# Designing a minibinder against a DUF3240 domain-containing protein

The target is a DUF3240 domain-containing protein from a Gemmatimonadota bacterium.

Target sequence: MRLLLLFIHRQDLIDEALEALVEMEITDATVFEGTPMERILADEVPIFAGLWQSHGEAEGQTRLVMATVAETALEGLVSLLGDVGVDLGNSDIARLLTIPIDCHRPAGN

Starting binder: MPMSRAKKKRFVERLIRLSYRRAGKSLAALDGIDFQSMSDEDVVNFVLRNVSSPSVYRVTRELLLN

Here is the predicted structure of the unmutated complex.
């Protein structure tokens, strides 16, 4: 099992990411809202506002999708994310990290 | 935040289409179906009959019947 950390910088792609997770039999993911460091620096330091404006979306949030994934499902998930527009080769769209885990216990057990 | 009924059905339709692509089934078979005009039960039954993923079925039931 691996810990899945999927950062999505495009708000309009969160539903597509969730669809891909469901297709890969991942239905217990948690979605966190966060502010990327570049947005914080642009908001707090007006002189840098033009330098840090890069995404074109008005929302200032990144979503972190946290889940567990079987190692055997990871290649298929990466392919499916690309198919639905979550391009992991473009850091302006999304970023995926995985970490091996020794223990998996579902929330609520 | 609850999704609207129309948004729930769009989410489910995209799940079905993605399931068909993964299974190598014809997407043209879906082009004649207006999931928005179907009853929620009919959409759930369509998924049960035509989609092999247990998670897609469970998510469809939760979104449309609960």
């Amino acid at each position: 099992m691996r810990l899945l950390l999927l950062f999505i910088h495009r708000q309009d792609l969160i539903d597509e990411a969730l669809e891909a997770l469901v297709e890969m039999e991942i239905t217990d993911a948690t979605v966190f809202e966060g502010t990327p460091m570049e947005r914080i620096l642009a908001d707090e330091v007006p002189i840098f506002a033009g330098l840090w404006q890069s995404h074109g979306e008005a929302e200032g949030q990144t979503r972190l999708v946290m889940a567990t994934v079987a190692e055997t499902a990871l290649e298929g998930l990466v392919s499916l994310l690309g198919d639905v527009g979550v391009d992991l080769g473009n850091s302006d769209i999304a970023r995926l990290l995985t970490i091996p885990i020794d223990c998996h216990r579902p929330a609520g057990n | 935040m609850p999704m609207s009924r129309a948004k729930k059905k769009r989410f489910v339709e995209r799940l079905i289409r993605l399931s068909y692509r993964r299974a190598g089934k014809s997407l043209a078979a879906l082009d004649g179906i207006d999931f928005q005009s179907m009853s929620d039960e009919d959409v759930v039954n369509f998924v049960l009959r035509n989609v092999s993923s247990p998670s897609v079925y469970r998510v469809t039931r939760e979104l449309l019947l609960n």

Nothing here is measured in a lab: the structures are predicted, and each effect is judged by computer from the modelled interface.

## Helix 1 and the loop before helix 4

What does M1H/S53R do to the starting binder?

The predicted effect is strongly negative, so the starting design remains the parent sequence, the one each step builds on. Binder M1, at the chain's tip, has no lasting contact, while S53, in the loop before helix 4, hydrogen-bonds to target E25. Arginine would seem to suit that acidic neighbor, yet the variant cannot be placed reliably on the target. The contacts do not explain why.

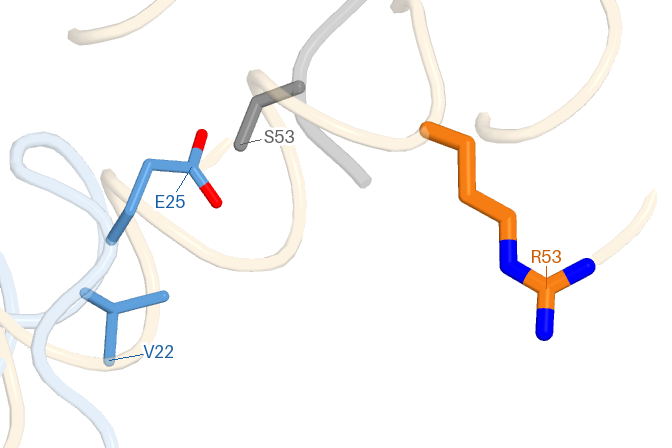
S53R near target V22 and E25, with the variant overlaid on the earlier pose, the old side chain in gray, the new one in orange and target residues in blue. Here and below, any dashes link polar atoms that lie close in one sampled model; the description keeps to bonds found in a majority of the models.

How does F11N/S19T fare in helix 1?

Its predicted effect is negative, and the pair is dropped. Binder F11 rests against target D15, L18 and E19, and binder S19 hydrogen-bonds to target E23. Asparagine lacks the ring's broad nonpolar face, while threonine keeps a hydroxyl but adds a branch less suited to a helix. Either could explain why the variant's placement becomes uncertain.

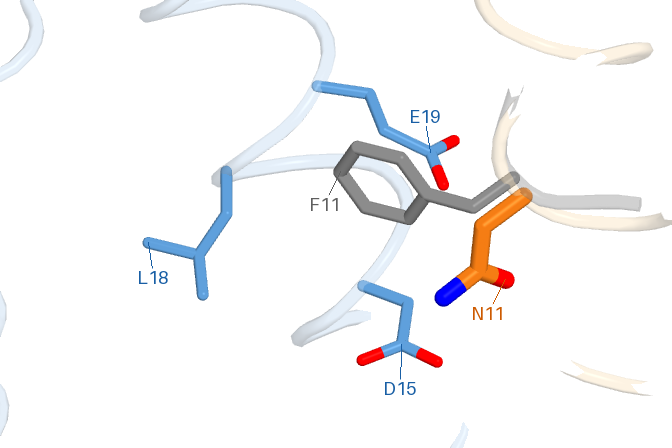
F11N with target D15, L18 and E19.

What follows from S53A/R58E?

This step is also predicted to be negative, and the parent sequence stands. Alanine removes the hydroxyl that binder S53 offers target E25. Binder R58, in helix 4, only grazes target T27, but glutamate there brings negative charge toward an already acidic surface. With no dependable model of the complex, the lost bond and possible repulsion are both just candidate causes.

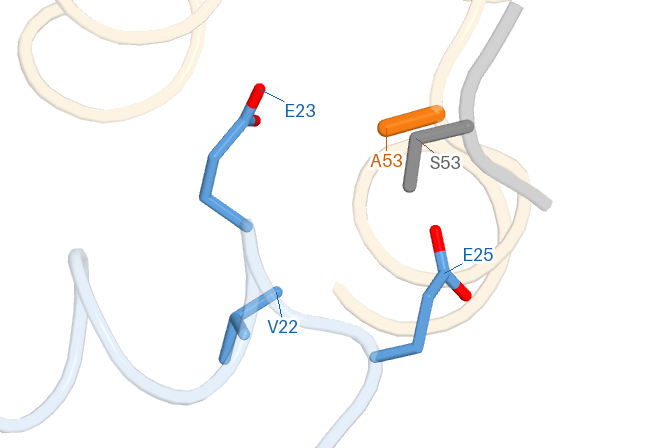
S53A with target V22, E23 and E25.

And F11Y/R14H, on neighboring turns of helix 1?

The prediction is a large negative effect with no clear docking position, so neither swap stays. Tyrosine keeps the ring that binder F11 lays on target D15, L18 and E19, but its hydroxyl needs room and a partner. Histidine, shorter and mostly uncharged, is unlikely to keep the salt bridges from binder R14 to target E16 and E19. The step cannot tell these costs apart.

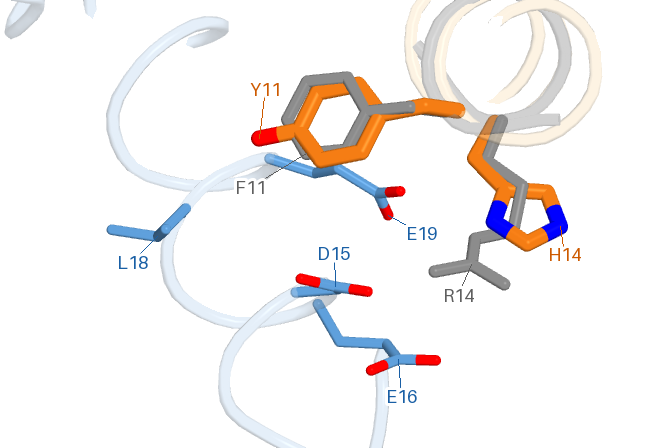
F11Y and R14H with target D15, E16, L18 and E19.

## The stretch facing target E19 to E25

What happens with L15N/S19H?

The predicted effect is neutral, and the parent sequence is unchanged. Binder L15 lies against target E19, V22 and E23. Asparagine still touches E19 and V22, and adds a hydrogen bond to the E19 backbone. Histidine at binder position 19 keeps the hydrogen bond to target E23 and leans on it, and binder R22 now presses on E23 too. This patch appears to accept polar side chains that find partners.

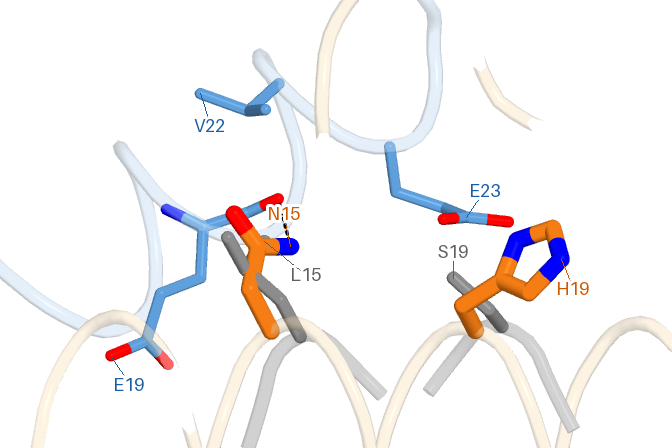
L15N and S19H with target E19, V22 and E23.

Where does R14G/L18A/S53R lead?

It has a large positive predicted effect and becomes the parent sequence. Helix 1 loses bulk: binder G14 gives up the salt bridges to target E16 and E19, and binder A18 sits against target E19, whereas leucine reached E23, L80 and V84. In the loop, binder R53 lies along target E23 and E25, forms salt bridges with both and hydrogen-bonds to the E23 backbone.

Other contacts adjust. Binder R21 gains a hydrogen bond to the backbone of target D83. Binder S55 trades its bonds to target E25 for one to the V22 backbone, and binder R22 lets go of the target's E23 backbone while packing against that residue.

Smaller side chains may let helix 1 settle differently, leaving arginine well placed between the glutamates. Since S53R fared badly alongside M1H, its value seems to depend on the accompanying swaps, and none can take the credit alone.

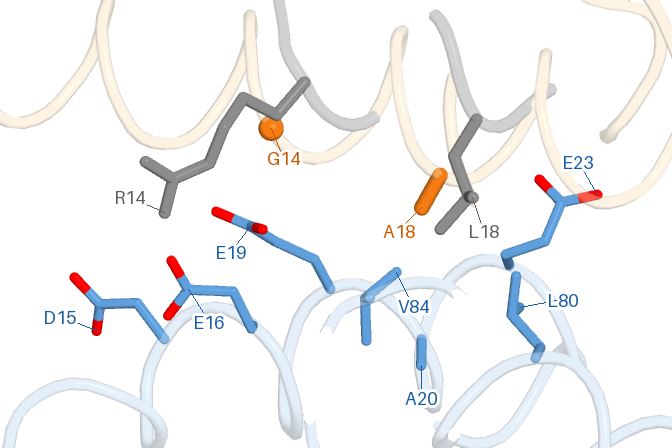
L18A and R14G with target D15, E16, E19, A20, E23, L80 and V84.

What about V51A/S55A, around the start of helix 4?

The effect is predicted to be negligible, and the swaps are not kept. Binder position 51 makes no regular contact as either residue. Binder S55 hydrogen-bonds to the backbone of target V22 and rests on E25; alanine stays on E25 and bonds to it through its own backbone instead. Binder R53 loses its salt bridge to target E23. The serine hydroxyl looks dispensable here, perhaps because the backbone supplies a substitute.

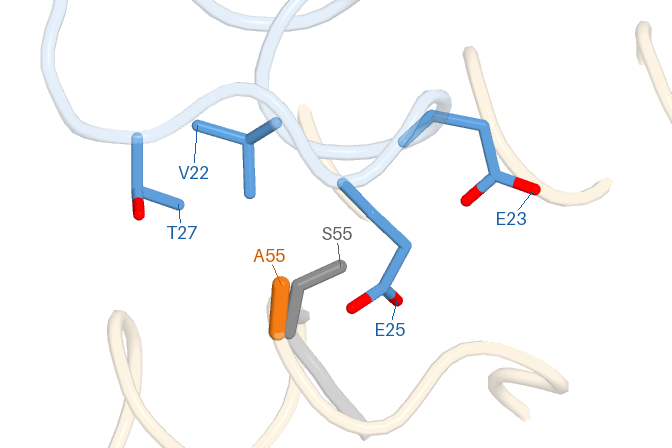
S55A with target V22, E23, E25 and T27.

How does the interface respond to A18M/R53E?

The predicted effect is sharply negative, and the pair is discarded. Methionine puts a long side chain where binder A18 fits against target E19. Glutamate reverses the charge with which binder R53 pairs with target E23 and E25. No trustworthy pose emerges. Repulsion among the glutamates is a natural inference, though crowding at binder position 18 may contribute.

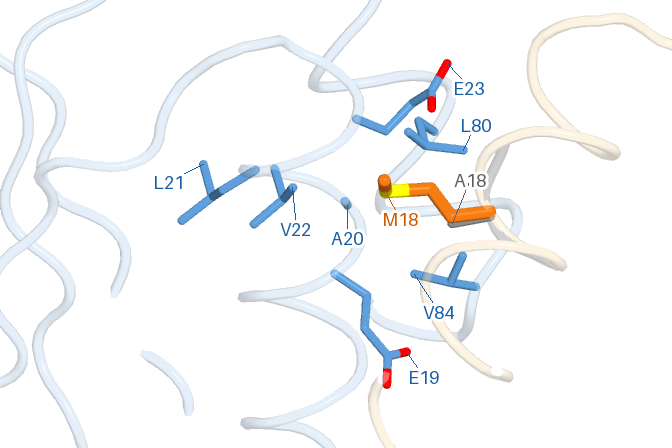
A18M, overlaid on the earlier pose, with target E19, A20, L21, V22, E23, L80 and V84.

## The two ends of helix 1, the loop and outlying positions

What comes of R10H/R21K?

A positive effect is predicted, and this variant takes over as the parent sequence. Binder position 10 only brushes target E19, before and after. Near the helix's far end, binder K21 packs against target D83 and hydrogen-bonds to its backbone, just as arginine did. Lysine preserves the long, positive side chain suited to an aspartate, but the unchanged contacts do not explain the gain or show which swap supplies it.

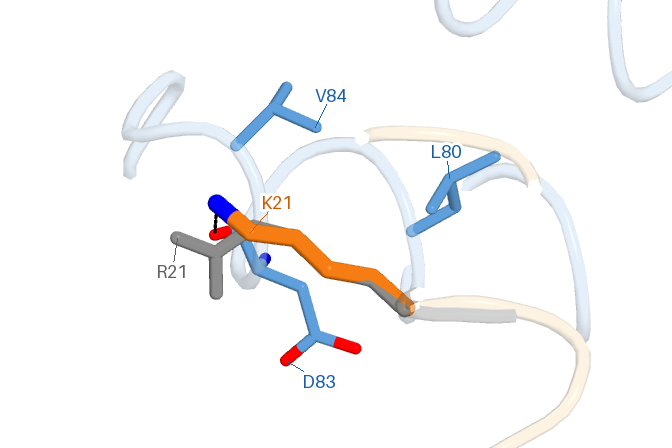
R21K with target L80, D83 and V84.

What is the result of replacing three arginines with R22A/R53G/R58L?

The result is a large negative predicted effect, and the parent sequence keeps all three. Binder R22 packs against target E23 and L80 and forms a salt bridge with E23, while binder R53 pairs with E23 and E25. Alanine and glycine can replace neither their reach nor their charge. Leucine removes another charge at binder position 58, which hardly meets target T27. The binder has no clear placement, plausibly because so much attraction to the acidic surface is gone.

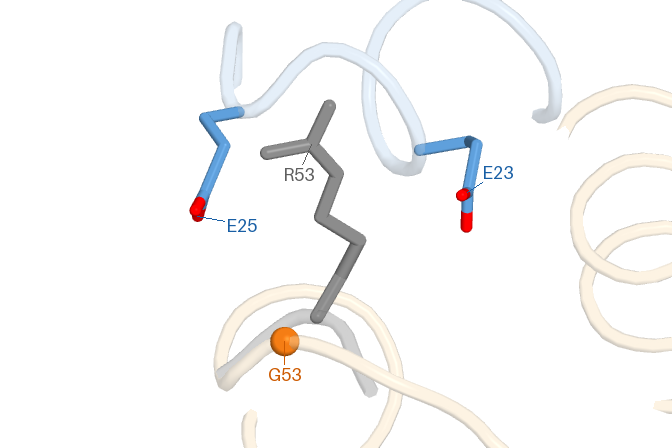
R53G, overlaid on the earlier pose, with target E23 and E25.

How does D40N/S55A turn out?

Its predicted effect is heavily negative, so it is set aside. Binder D40, in helix 3, has no stable contact with the target. Alanine at binder position 55 removes the hydroxyl available to the target's V22 backbone, but that swap was tolerated with V51A. The contacts leave the loss of a reliable pose unexplained. D40 might support the binder's own fold, or S55 might matter more in this parent sequence.

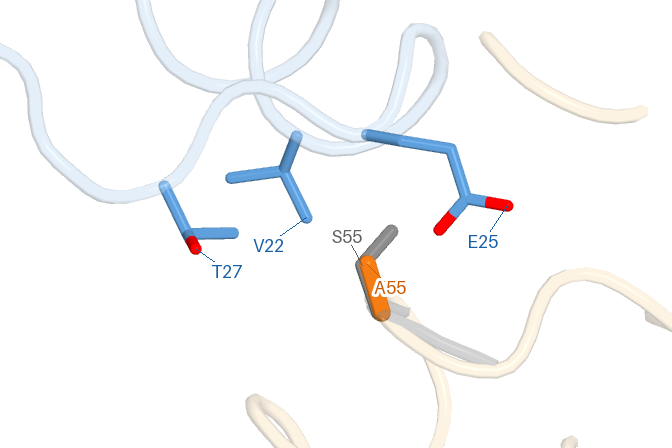
S55A, overlaid on the earlier pose, with target V22, E25 and T27.

What does P2R/K9V/N45D change?

The predicted effect is essentially nil, and the parent sequence stays. These binder positions lie in the opening loop, helix 1 and helix 3, and none holds a contact with the target before or after. That distance from the interface probably explains why their changes in charge and shape are tolerated together.

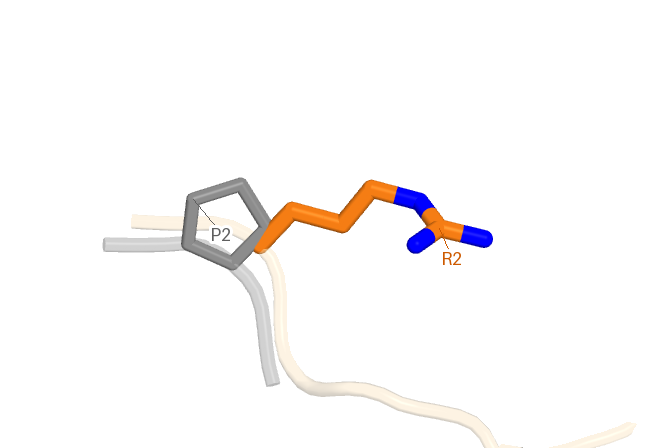
P2R, with no target residue near enough to be drawn.

And what of H10Y/S19L?

Here the predicted effect is strongly negative, and both swaps are left behind. Tyrosine enlarges binder position 10, which only skims target E19. Leucine replaces the hydroxyl of binder S19 with a nonpolar group that cannot hydrogen-bond to target E23. The complex can no longer be modelled with confidence. Because histidine kept that bond and was tolerated, its loss is a reasonable suspect, although tyrosine is not cleared.

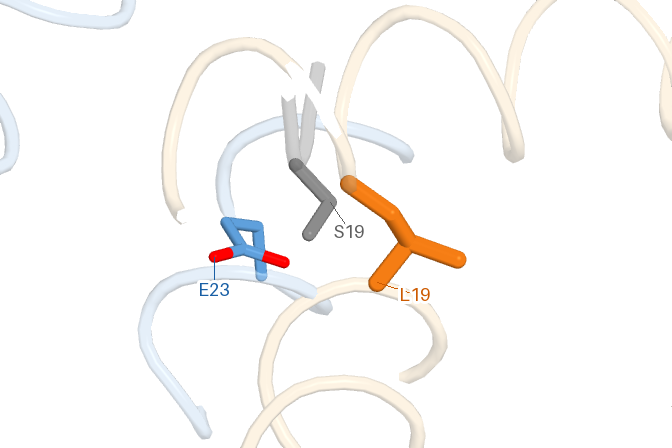
S19L, overlaid on the earlier pose, with target E23.

## The contacts with target D83, E23 and E25

What happens when K21R/R53S restores two starting residues?

The prediction is neutral, so K21 and R53 remain in the parent sequence. Binder R21 makes the same contacts with target D83 as lysine. Binder S53 forms no salt bridges, but it still touches target E23, bonds to its backbone and hydrogen-bonds to E25.

Nearby, binder R22 gains a bond to the target's E23 backbone and a contact with M24, binder V56 meets target E23, and binder S55 loses its bond to target V22. This suggests that hydrogen bonding at position 53 can serve without a positive charge when the neighbors adjust.

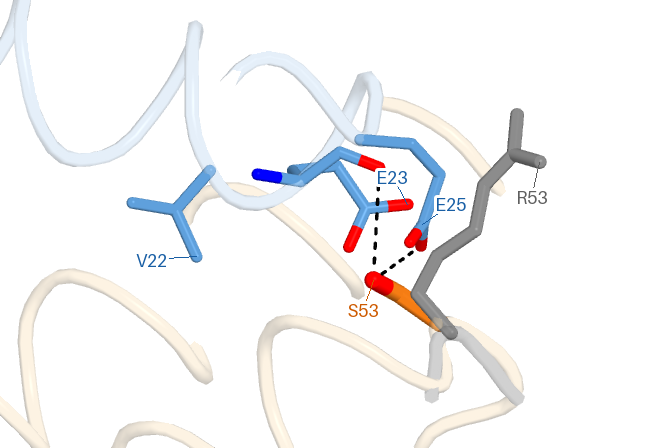
R53S with target V22, E23 and E25.

How does K21V/S37A/S55A compare?

It has a large negative predicted effect and is not carried forward. Valine is short, branched and uncharged, a poor substitute for binder K21 against target D83. Binder S37, in a loop, makes no persistent contact, and S55A again removes the hydroxyl beside target V22. The variant finds no convincing position. Losing the D83 contact is a plausible cause, but S55A has a mixed history and may share the blame.

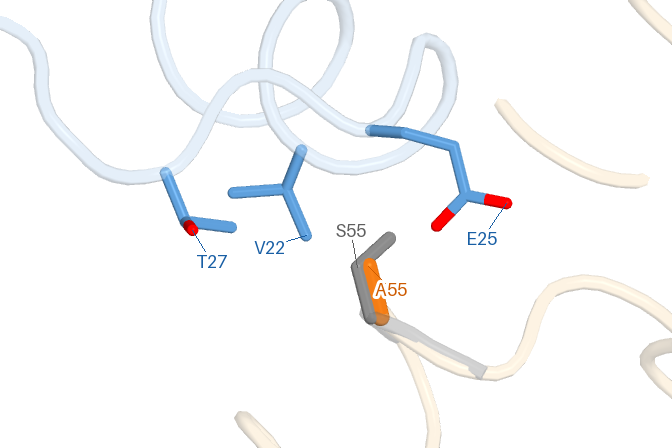
S55A, overlaid on the earlier pose, with target V22, E25 and T27.

What does K21V/S52R bring about?

The predicted effect is again strongly negative, and the parent sequence is retained. This time the binder shifts on the target. Binder V21 leaves target D83 and hydrogen-bonds through its backbone to target R95, while binder V56 loses contact with target V22. In the loop, binder S52 had no steady partner, and arginine only glances off target D92. Both K21V variants fare badly, suggesting that a long basic residue helps hold the pose, though valine is never tested alone.

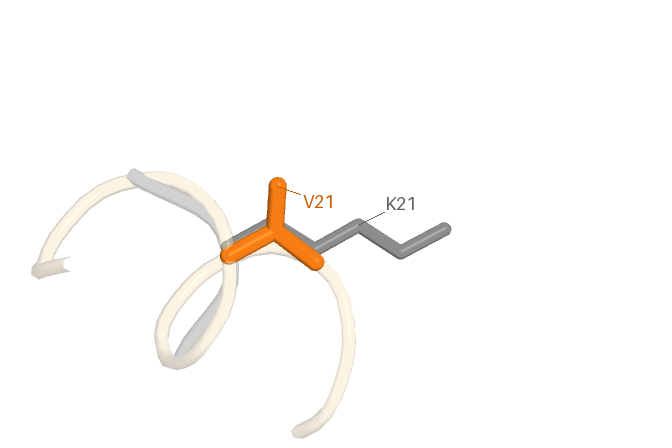
K21V, with the old binder overlaid on the new pose and no target residue near enough to be drawn.

What is the outcome of R22K/R53L?

The effect is predicted to be large and negative, and neither swap is adopted. Lysine keeps the charge of binder R22 but lacks the broad, flat head that arginine offers beside target E23 and L80. Leucine gives binder position 53 bulk with no polar group for target E23 and E25. No reliable complex results. This fits the poor showing of variants with alanine, glycine or glutamate at 53, none of whose side chains donates a hydrogen bond, but R22K may add to the loss.

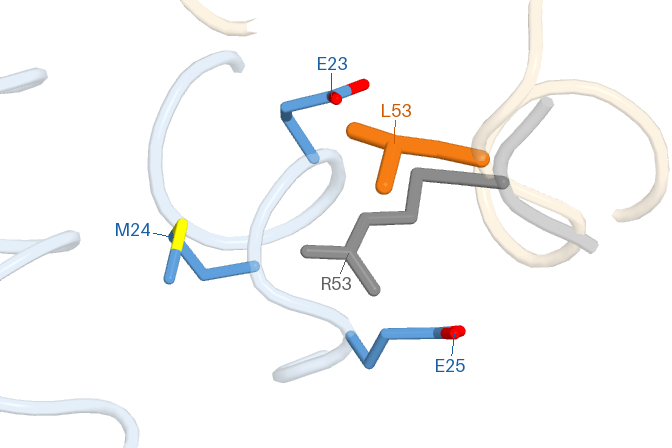
R53L, overlaid on the earlier pose, with target E23, M24 and E25.

## What the target wants from a binder

The best design combines R14G/L18A/S53R with R10H/R21K. It is predicted to be far better than the start, and its interface is modelled with confidence.

Final binder: MPMSRAKKKHFVEGLIRASYKRAGKSLAALDGIDFQSMSDEDVVNFVLRNVSRPSVYRVTRELLLN

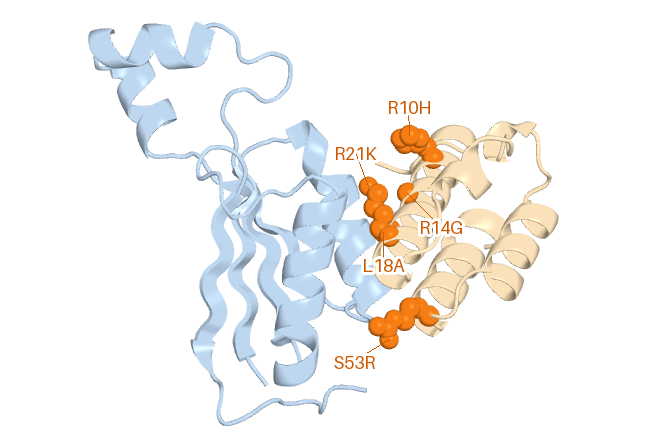
The whole final complex, with the target in pale blue, the binder in pale orange and the side chains that differ from the start as orange spheres.

The predictions favor a binder that surrounds the target's acidic residues with basic side chains and hydrogen-bond donors. Binder position 53 suits arginine or serine facing target E23 and E25. Position 21 suits lysine or arginine against target D83, and R22 spans target E23 and L80. Position 19 takes serine or, together with L15N, histidine to bond with target E23; the variants with threonine or leucine do worse.

Nonpolar packing completes the modelled interface. Binder F11 covers target D15, L18 and E19, while binder L15, V56 and V59 gather around target V22, with S55 bonding to its backbone. The best design has small residues at binder positions 14 and 18, so more salt bridges or more bulk there need not help.

The predictions argue against acidic or nonpolar residues at binder position 53, valine at 21, and replacing F11 or R22, and they advise caution with S55A. Because every step combines swaps, these preferences are inferred from patterns across variants rather than established for any single residue.